# Shaping a minibinder against a RelE/ParE family toxin

The target is a bacterial RelE/ParE family toxin from a type II toxin-antitoxin system: MSLRLRITRRAAAQIETAAAWWMQHRPLAPHAFTDDLEAAFDLLLRQPGAGTPIANVPLVGVRRLNLGRIRYYLYYRAQQKELVVLALWHTSRRGLPPL

The starting design is a 74-residue minibinder: QLSRFAVFLLIVLLFANPGEDDYIIDDETIAEAKAKAKELYTGNSEEAKKFKKKHGPYAEHYKELIEELEEEEQ

Modelled complex:
Amino acid sequence: MSLRLRITRRAAAQIETAAAWWMQHRPLAPHAFTDDLEAAFDLLLRQPGAGTPIANVPLVGVRRLNLGRIRYYLYYRAQQKELVVLALWHTSRRGLPPL
Amino acid sequence: QLSRFAVFLLIVLLFANPGEDDYIIDDETIAEAKAKAKELYTGNSEEAKKFKKKHGPYAEHYKELIEELEEEEQ
């Protein structure tokens, strides 16, 4: 099944902020953030069920994937012909991102 | 499936198109983003100067990625 990748404006802003932080604070691993996030997109486009289902949110079908090396959760949903990236959220934060 | 550097290209799109719509990441959008990235890092337009000033601390890292994108397209 071929999914179209859509990134919400909110998620894109979170990705930009996280990328900027990574370059400033992790200069000895300059590619880790982008490599791991891109691998996650590729994985989810092939296997949208790979992440963990998230309950008790208004949207149906929300899942998250733990990007352990870079310490982010990637929140997404797959619906119809799209993989929709909803948020990128540091694993140290309590609670859920705005969805 | 996804083009290498898609995350970086998304950042370029955010800078160039600060609208309220979501981003669809497909071959056309990636090609557009690659062309825009090349212009912003190598050009002398006011937009390019503004981009480099805003992202100056990060420009060296992305310069390497842009050079790799140019090599891949040949």

The site combines a target strand, R4 to T8, with two helical stretches, R9 to Q24 and H31 to D42. The binder pairs a short strand with the target's, lays its first helix against both helices, and reaches target M23 with Y58, H61 and Y62.

All structures and outcomes here are computed, so experiments could tell a different story. Each candidate is compared with the reference, the best design so far.

## The first helix and the loops

Is V7->H better, worse or a tie?

Prediction: Worse. In the binder's first helix, valine rests against target T34, L37 and E38. Histidine reaches target F33 but gives up E38, including a backbone hydrogen bond. Its larger, more polar ring probably fits less well.

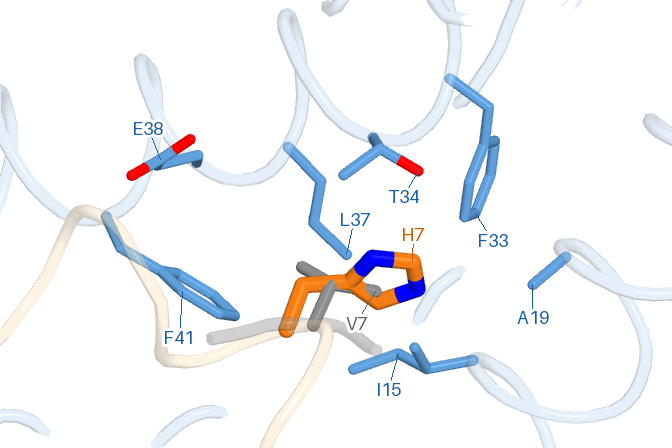
V7->H, with the old side chain gray, the new one orange, and target residues including T34, L37 and E38 blue. In every panel, a dashed line is a polar contact in that particular model; the description keeps to bonds found in a majority of the models.

Would N44->S raise or lower binding?

Prediction: Neither, most likely. This binder loop position makes no lasting target contact with either small polar residue, and N44 stays.

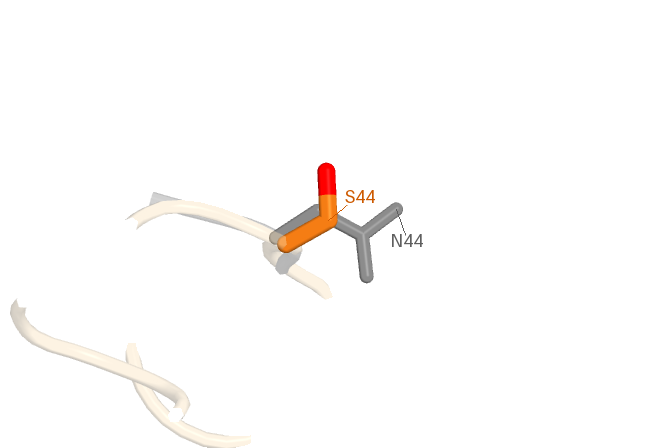
N44->S, with the old binder laid onto the new pose and no target residue close enough to draw.

Should we expect R4->Y to boost binding?

Prediction: No, expect no change. Both side chains only graze target E38 from a binder loop. Binder L2 loses its hydrogen bond to target D42, apparently at little cost.

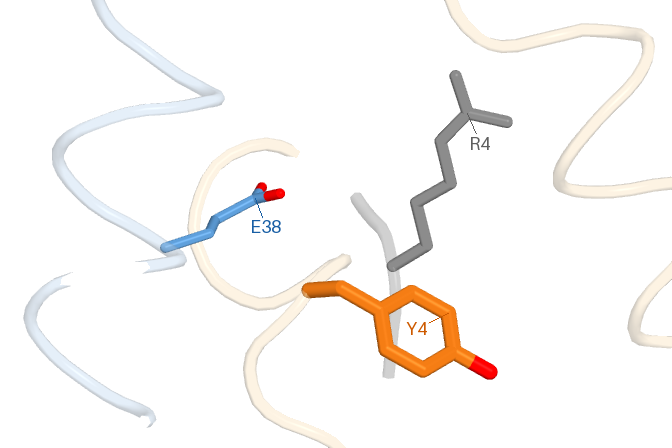
R4->Y beside target E38.

## Around target M23

Does P57->I tighten or loosen binding?

Prediction: Tightened, and by a lot. Proline in this binder loop has no regular partner, whereas isoleucine lies against target M23 and Q24, plausibly burying more nonpolar surface. Removing proline may also free the backbone. Elsewhere, binder H55 gains a hydrogen bond to target E16, and binder D21 pairs backbones with target R9. This candidate becomes the reference.

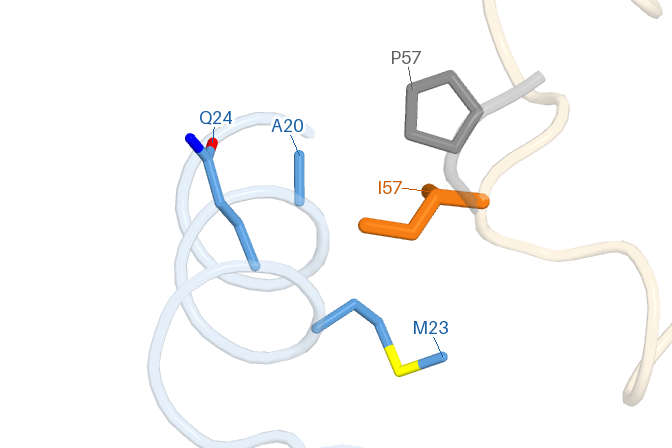
P57->I with target A20, M23 and Q24.

How does H61->V rate: better, worse or tied?

Prediction: Far worse. Valine, in the binder's fourth helix, keeps target M23 and adds contact with P30 and a backbone hydrogen bond to H31. However, binder A6 and V7 lose their hydrogen bonds to target E38, so the local gains may come at the first helix's expense.

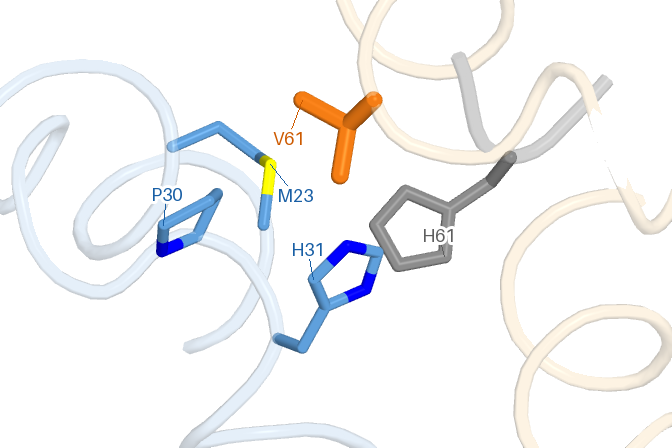
H61->V near target M23, P30 and H31, with the old binder laid onto the new pose.

## The strand edge and neighboring helices

Relative to the reference, would I25->L raise or lower binding?

Prediction: Lower it, most likely. Just past the binder's strand, leucine preserves the backbone pairing with target L5 but trades target I7 for F41. The first helix again loses its hydrogen bonds to target E38, suggesting that the different branching shifts the fit.

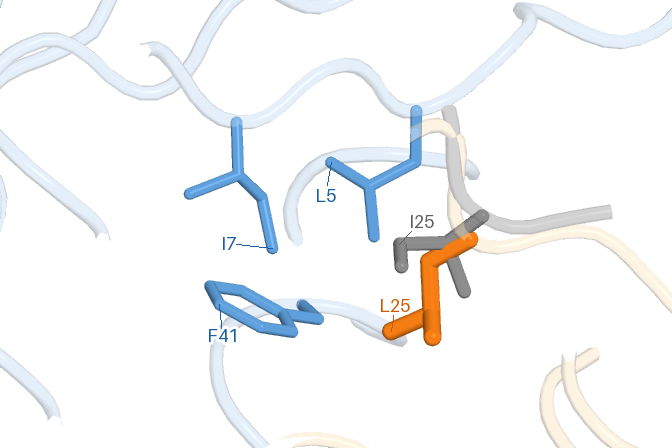
I25->L among target L5, I7 and F41.

Is a boost likely from I11->R with H61->D?

Prediction: No, expect a steep decline. Arginine in the first helix adds a salt bridge to target E16, which isoleucine simply leans on, and aspartate still touches target M23. Binder L2 loses contacts with target D42 and L45. Either new charge could be costly to bury, and this pair cannot separate their effects.

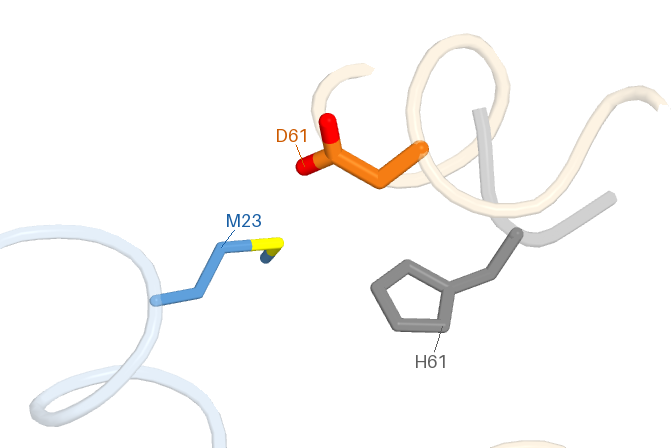
H61->D beside target M23, with the old binder laid onto the new pose.

With L14->G, is binding tightened or loosened?

Prediction: Greatly loosened, by the look of it. Binder L14 covers target A12 and E16, and glycine has no side chain to replace it. Glycine's flexibility may also unsettle the first helix.

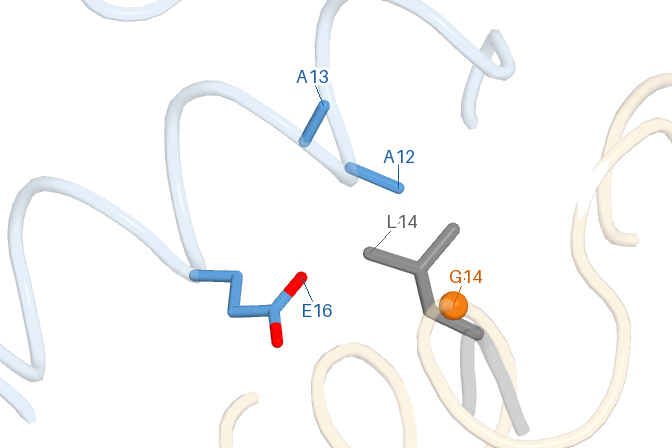
L14->G opposite target A12, A13 and E16.

Better, worse or a tie for F5->L?

Prediction: Worse. Just ahead of the first helix, phenylalanine brushes target E38, while leucine makes no sustained contact. Binder A6 also loses its hold on E38, so the ring may help position its neighbor.

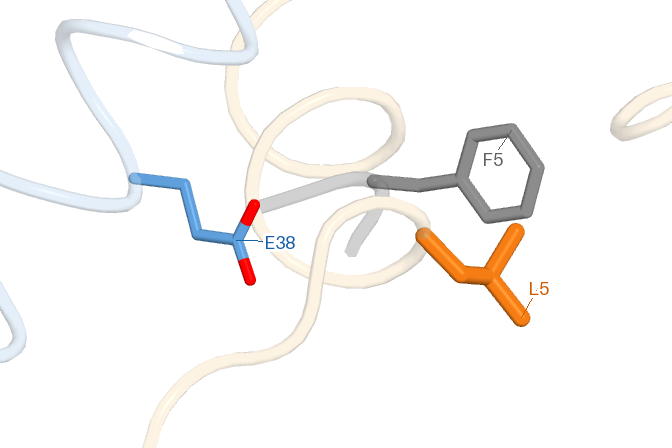
F5->L near target E38.

Would E67->K be expected to raise or lower binding?

Prediction: Probably lower it. Neither residue engages the target from the fourth helix, so direct contacts offer no explanation. Binder H55 does let go of target E16, perhaps an indirect effect of reversing the charge.

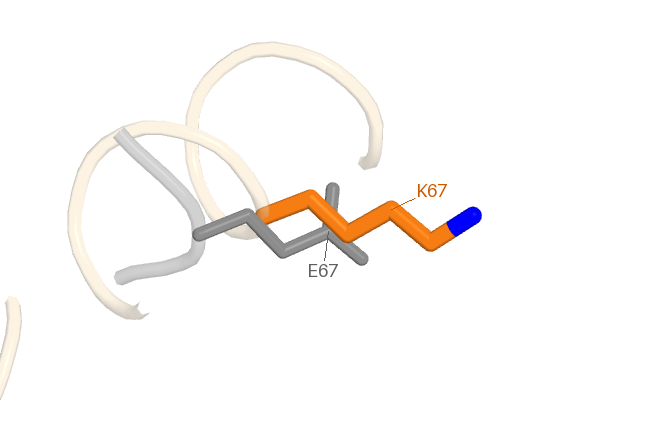
E67->K, with no target residue near enough to show.

Should I11->K boost binding?

Prediction: No, a large decline is likely. Lysine keeps the contact with target E16 and adds a salt bridge, but binder L2 loses target F41, D42 and L45. The echo of the arginine candidate suggests that a charge pair is a poor substitute for isoleucine's compact, nonpolar bulk here.

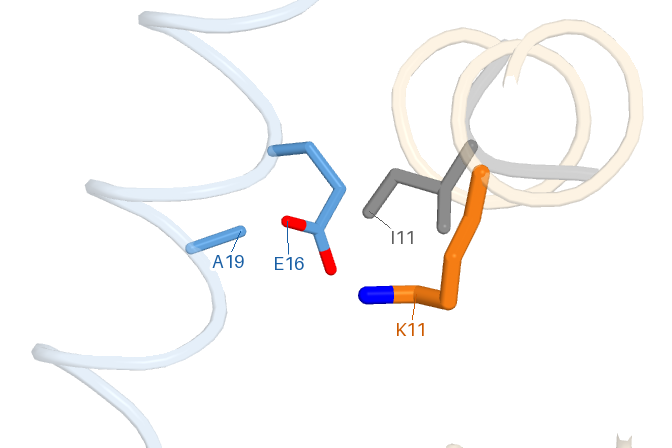
I11->K with target E16 and A19.

## The paired strands

Do E20->D and D22->P together tighten or loosen binding?

Prediction: They appear to loosen it sharply. Binder loop position 20 skims target R9 either way. In the binder's strand, proline keeps target T8 but loses aspartate's packing and salt bridge with R6, and binder D21 no longer pairs with target R9. Proline often disrupts strands, making it the likelier cause, though neither swap is tested alone.

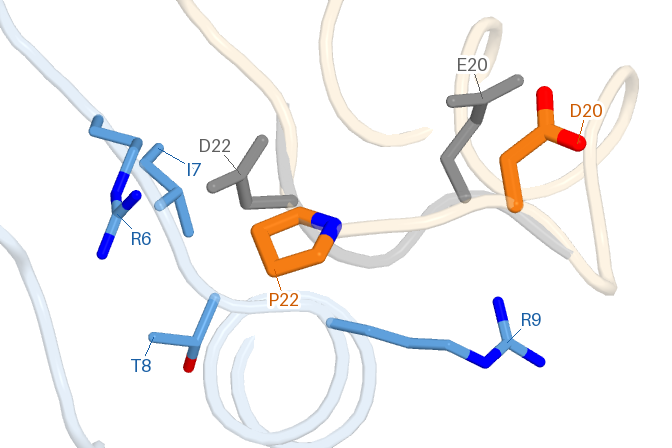
E20->D and D22->P along target R6, I7, T8 and R9.

Is D22->I with K54->R better, worse or a tie?

Prediction: A tie. Isoleucine lies along target R6, I7 and T8 without the salt bridge. Arginine, in the binder's third helix, turns a glancing contact with target E16 into a salt bridge and reaches A20. Gains and losses may cancel, and neither swap is kept.

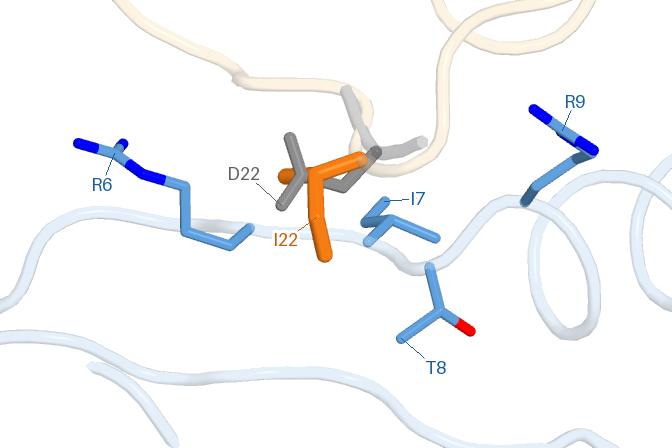
D22->I beside target R6, I7, T8 and R9.

Would D22->S with I25->L raise or lower binding?

Prediction: Raise it, most likely. Serine replaces the salt bridge to target R6 with a hydrogen bond, and leucine this time holds both target L5 and I7. Since I25->L alone fares worse, serine seems to make the difference in this pairing, perhaps by letting the strand settle. Both swaps enter the reference.

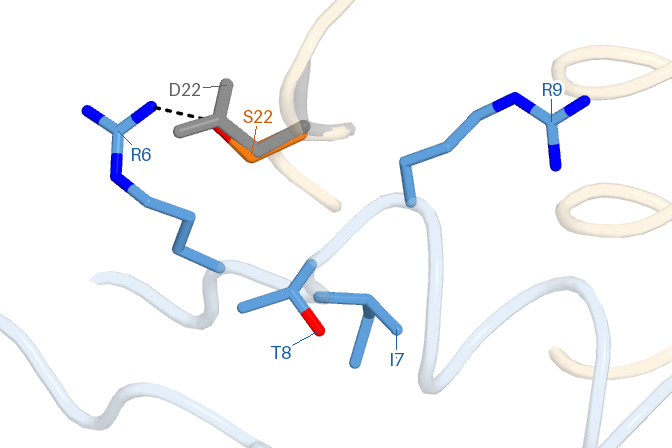
D22->S beside target R6, I7, T8 and R9.

## Across the target's helices

Can we expect a boost from Y58->M?

Prediction: No, expect about the same. In its binder loop, tyrosine covers target A19, A20 and M23 and hydrogen-bonds to the backbone of E16 and A20. Methionine retains only M23. New contacts, including a salt bridge from binder D21 to target R9, may compensate.

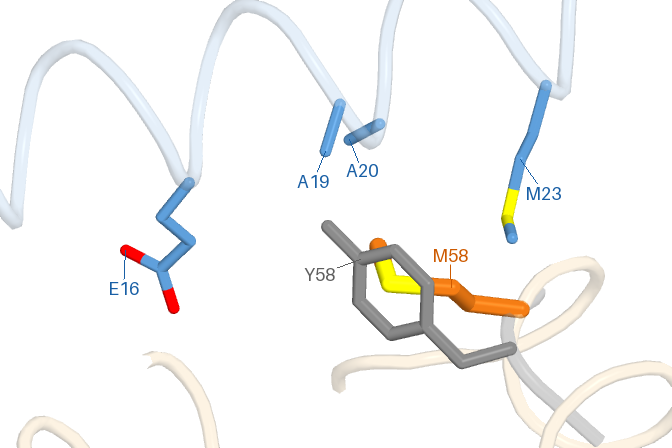
Y58->M with target E16, A19, A20 and M23.

Is binding tighter or looser with V7->R?

Prediction: Much looser, it seems. Arginine keeps only target T34, losing valine's contacts with L37 and E38. Even with that acidic residue nearby, a long, charged side chain appears ill suited to this spot.

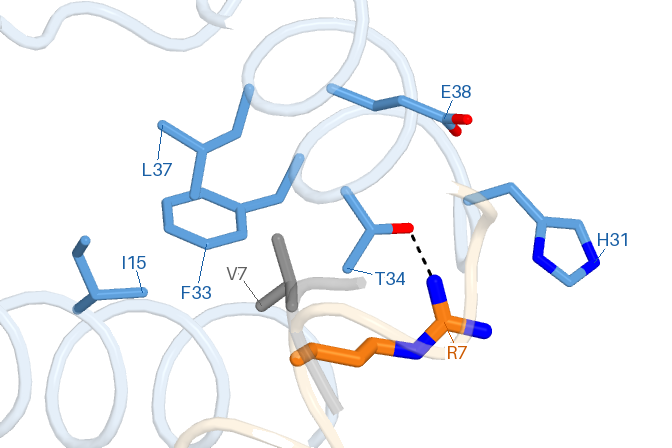
V7->R among target residues including T34, L37 and E38.

Which tag fits L14->K with H61->M: better, worse or tie?

Prediction: Tie. Lysine still covers target A12, reaches A13 and forms a salt bridge with E16, its carbon chain perhaps standing in for leucine. Methionine touches target H31 and T34 but gives up M23 and the hydrogen bond to H31. The separate effects are unknown, and the reference stands.

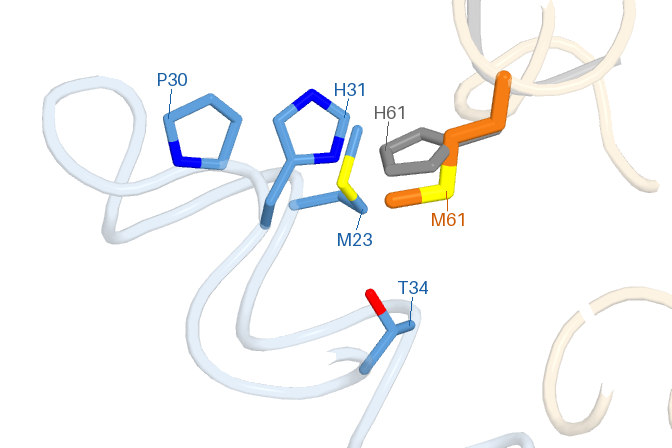
H61->M near target M23, P30, H31 and T34.

Would Y58->F raise or lower binding?

Prediction: Probably raise it. Phenylalanine sheds tyrosine's hydrogen bonds but still covers target A19, A20 and M23, while binder I57 regains target Q24. The ring seems to matter more than the hydroxyl on this nonpolar patch. The swap is carried forward.

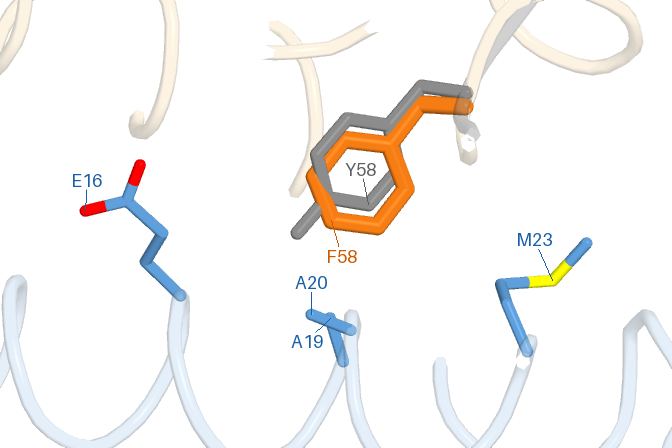
Y58->F with target E16, A19, A20 and M23.

Should we expect F58->D to boost binding?

Prediction: No, expect a decline. Aspartate touches target M23 but leaves A19 and A20, and binder I57 loses its own contact with M23. A short, charged side chain is probably a poor cover for this surface.

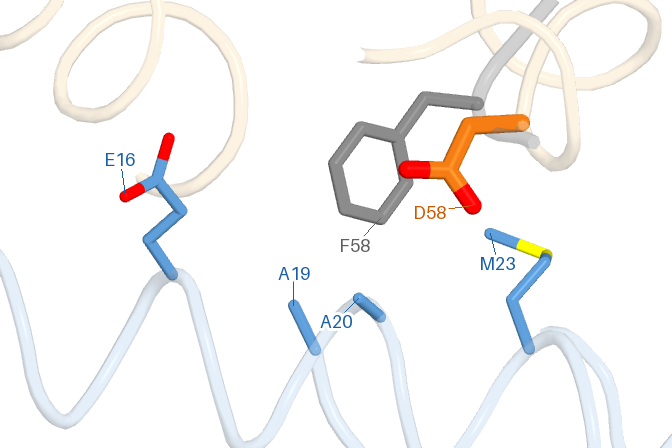
F58->D with target E16, A19, A20 and M23.

## What this target wants

The best design carries D22->S, I25->L, P57->I and Y58->F, and is predicted to bind far better than the start: QLSRFAVFLLIVLLFANPGEDSYILDDETIAEAKAKAKELYTGNSEEAKKFKKKHGIFAEHYKELIEELEEEEQ

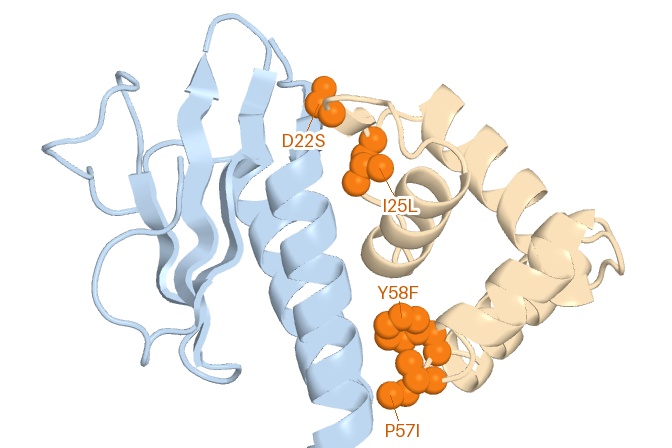
The final complex, with the target pale blue, the binder pale orange and side chains that differ from the start as orange spheres.

The predictions favor a nonpolar face on the binder's first helix: compact V7 against target T34, L37 and E38, L10 against target I7 and I15, and I11 against target E16. Binder position 14 appears to need enough side chain to cover target A12.

Along the strand, they favor backbone pairing from binder positions 21, 23 and 25 to target R9, I7 and L5, with small, polar S22 accompanying L25. Around target A20 and M23, they favor a branched hydrophobic residue at binder position 57 and a plain aromatic ring at 58, with histidine retained at 61.

The modelled results argue against large polar residues at binder position 7, positive charge at 11, glycine at 14, aspartate at 58, valine at 61 and probably proline at 22. Binder F5 and E67 look worth keeping despite little or no direct contact. Overall, preserved packing is a better guide to predicted binding here than an added salt bridge.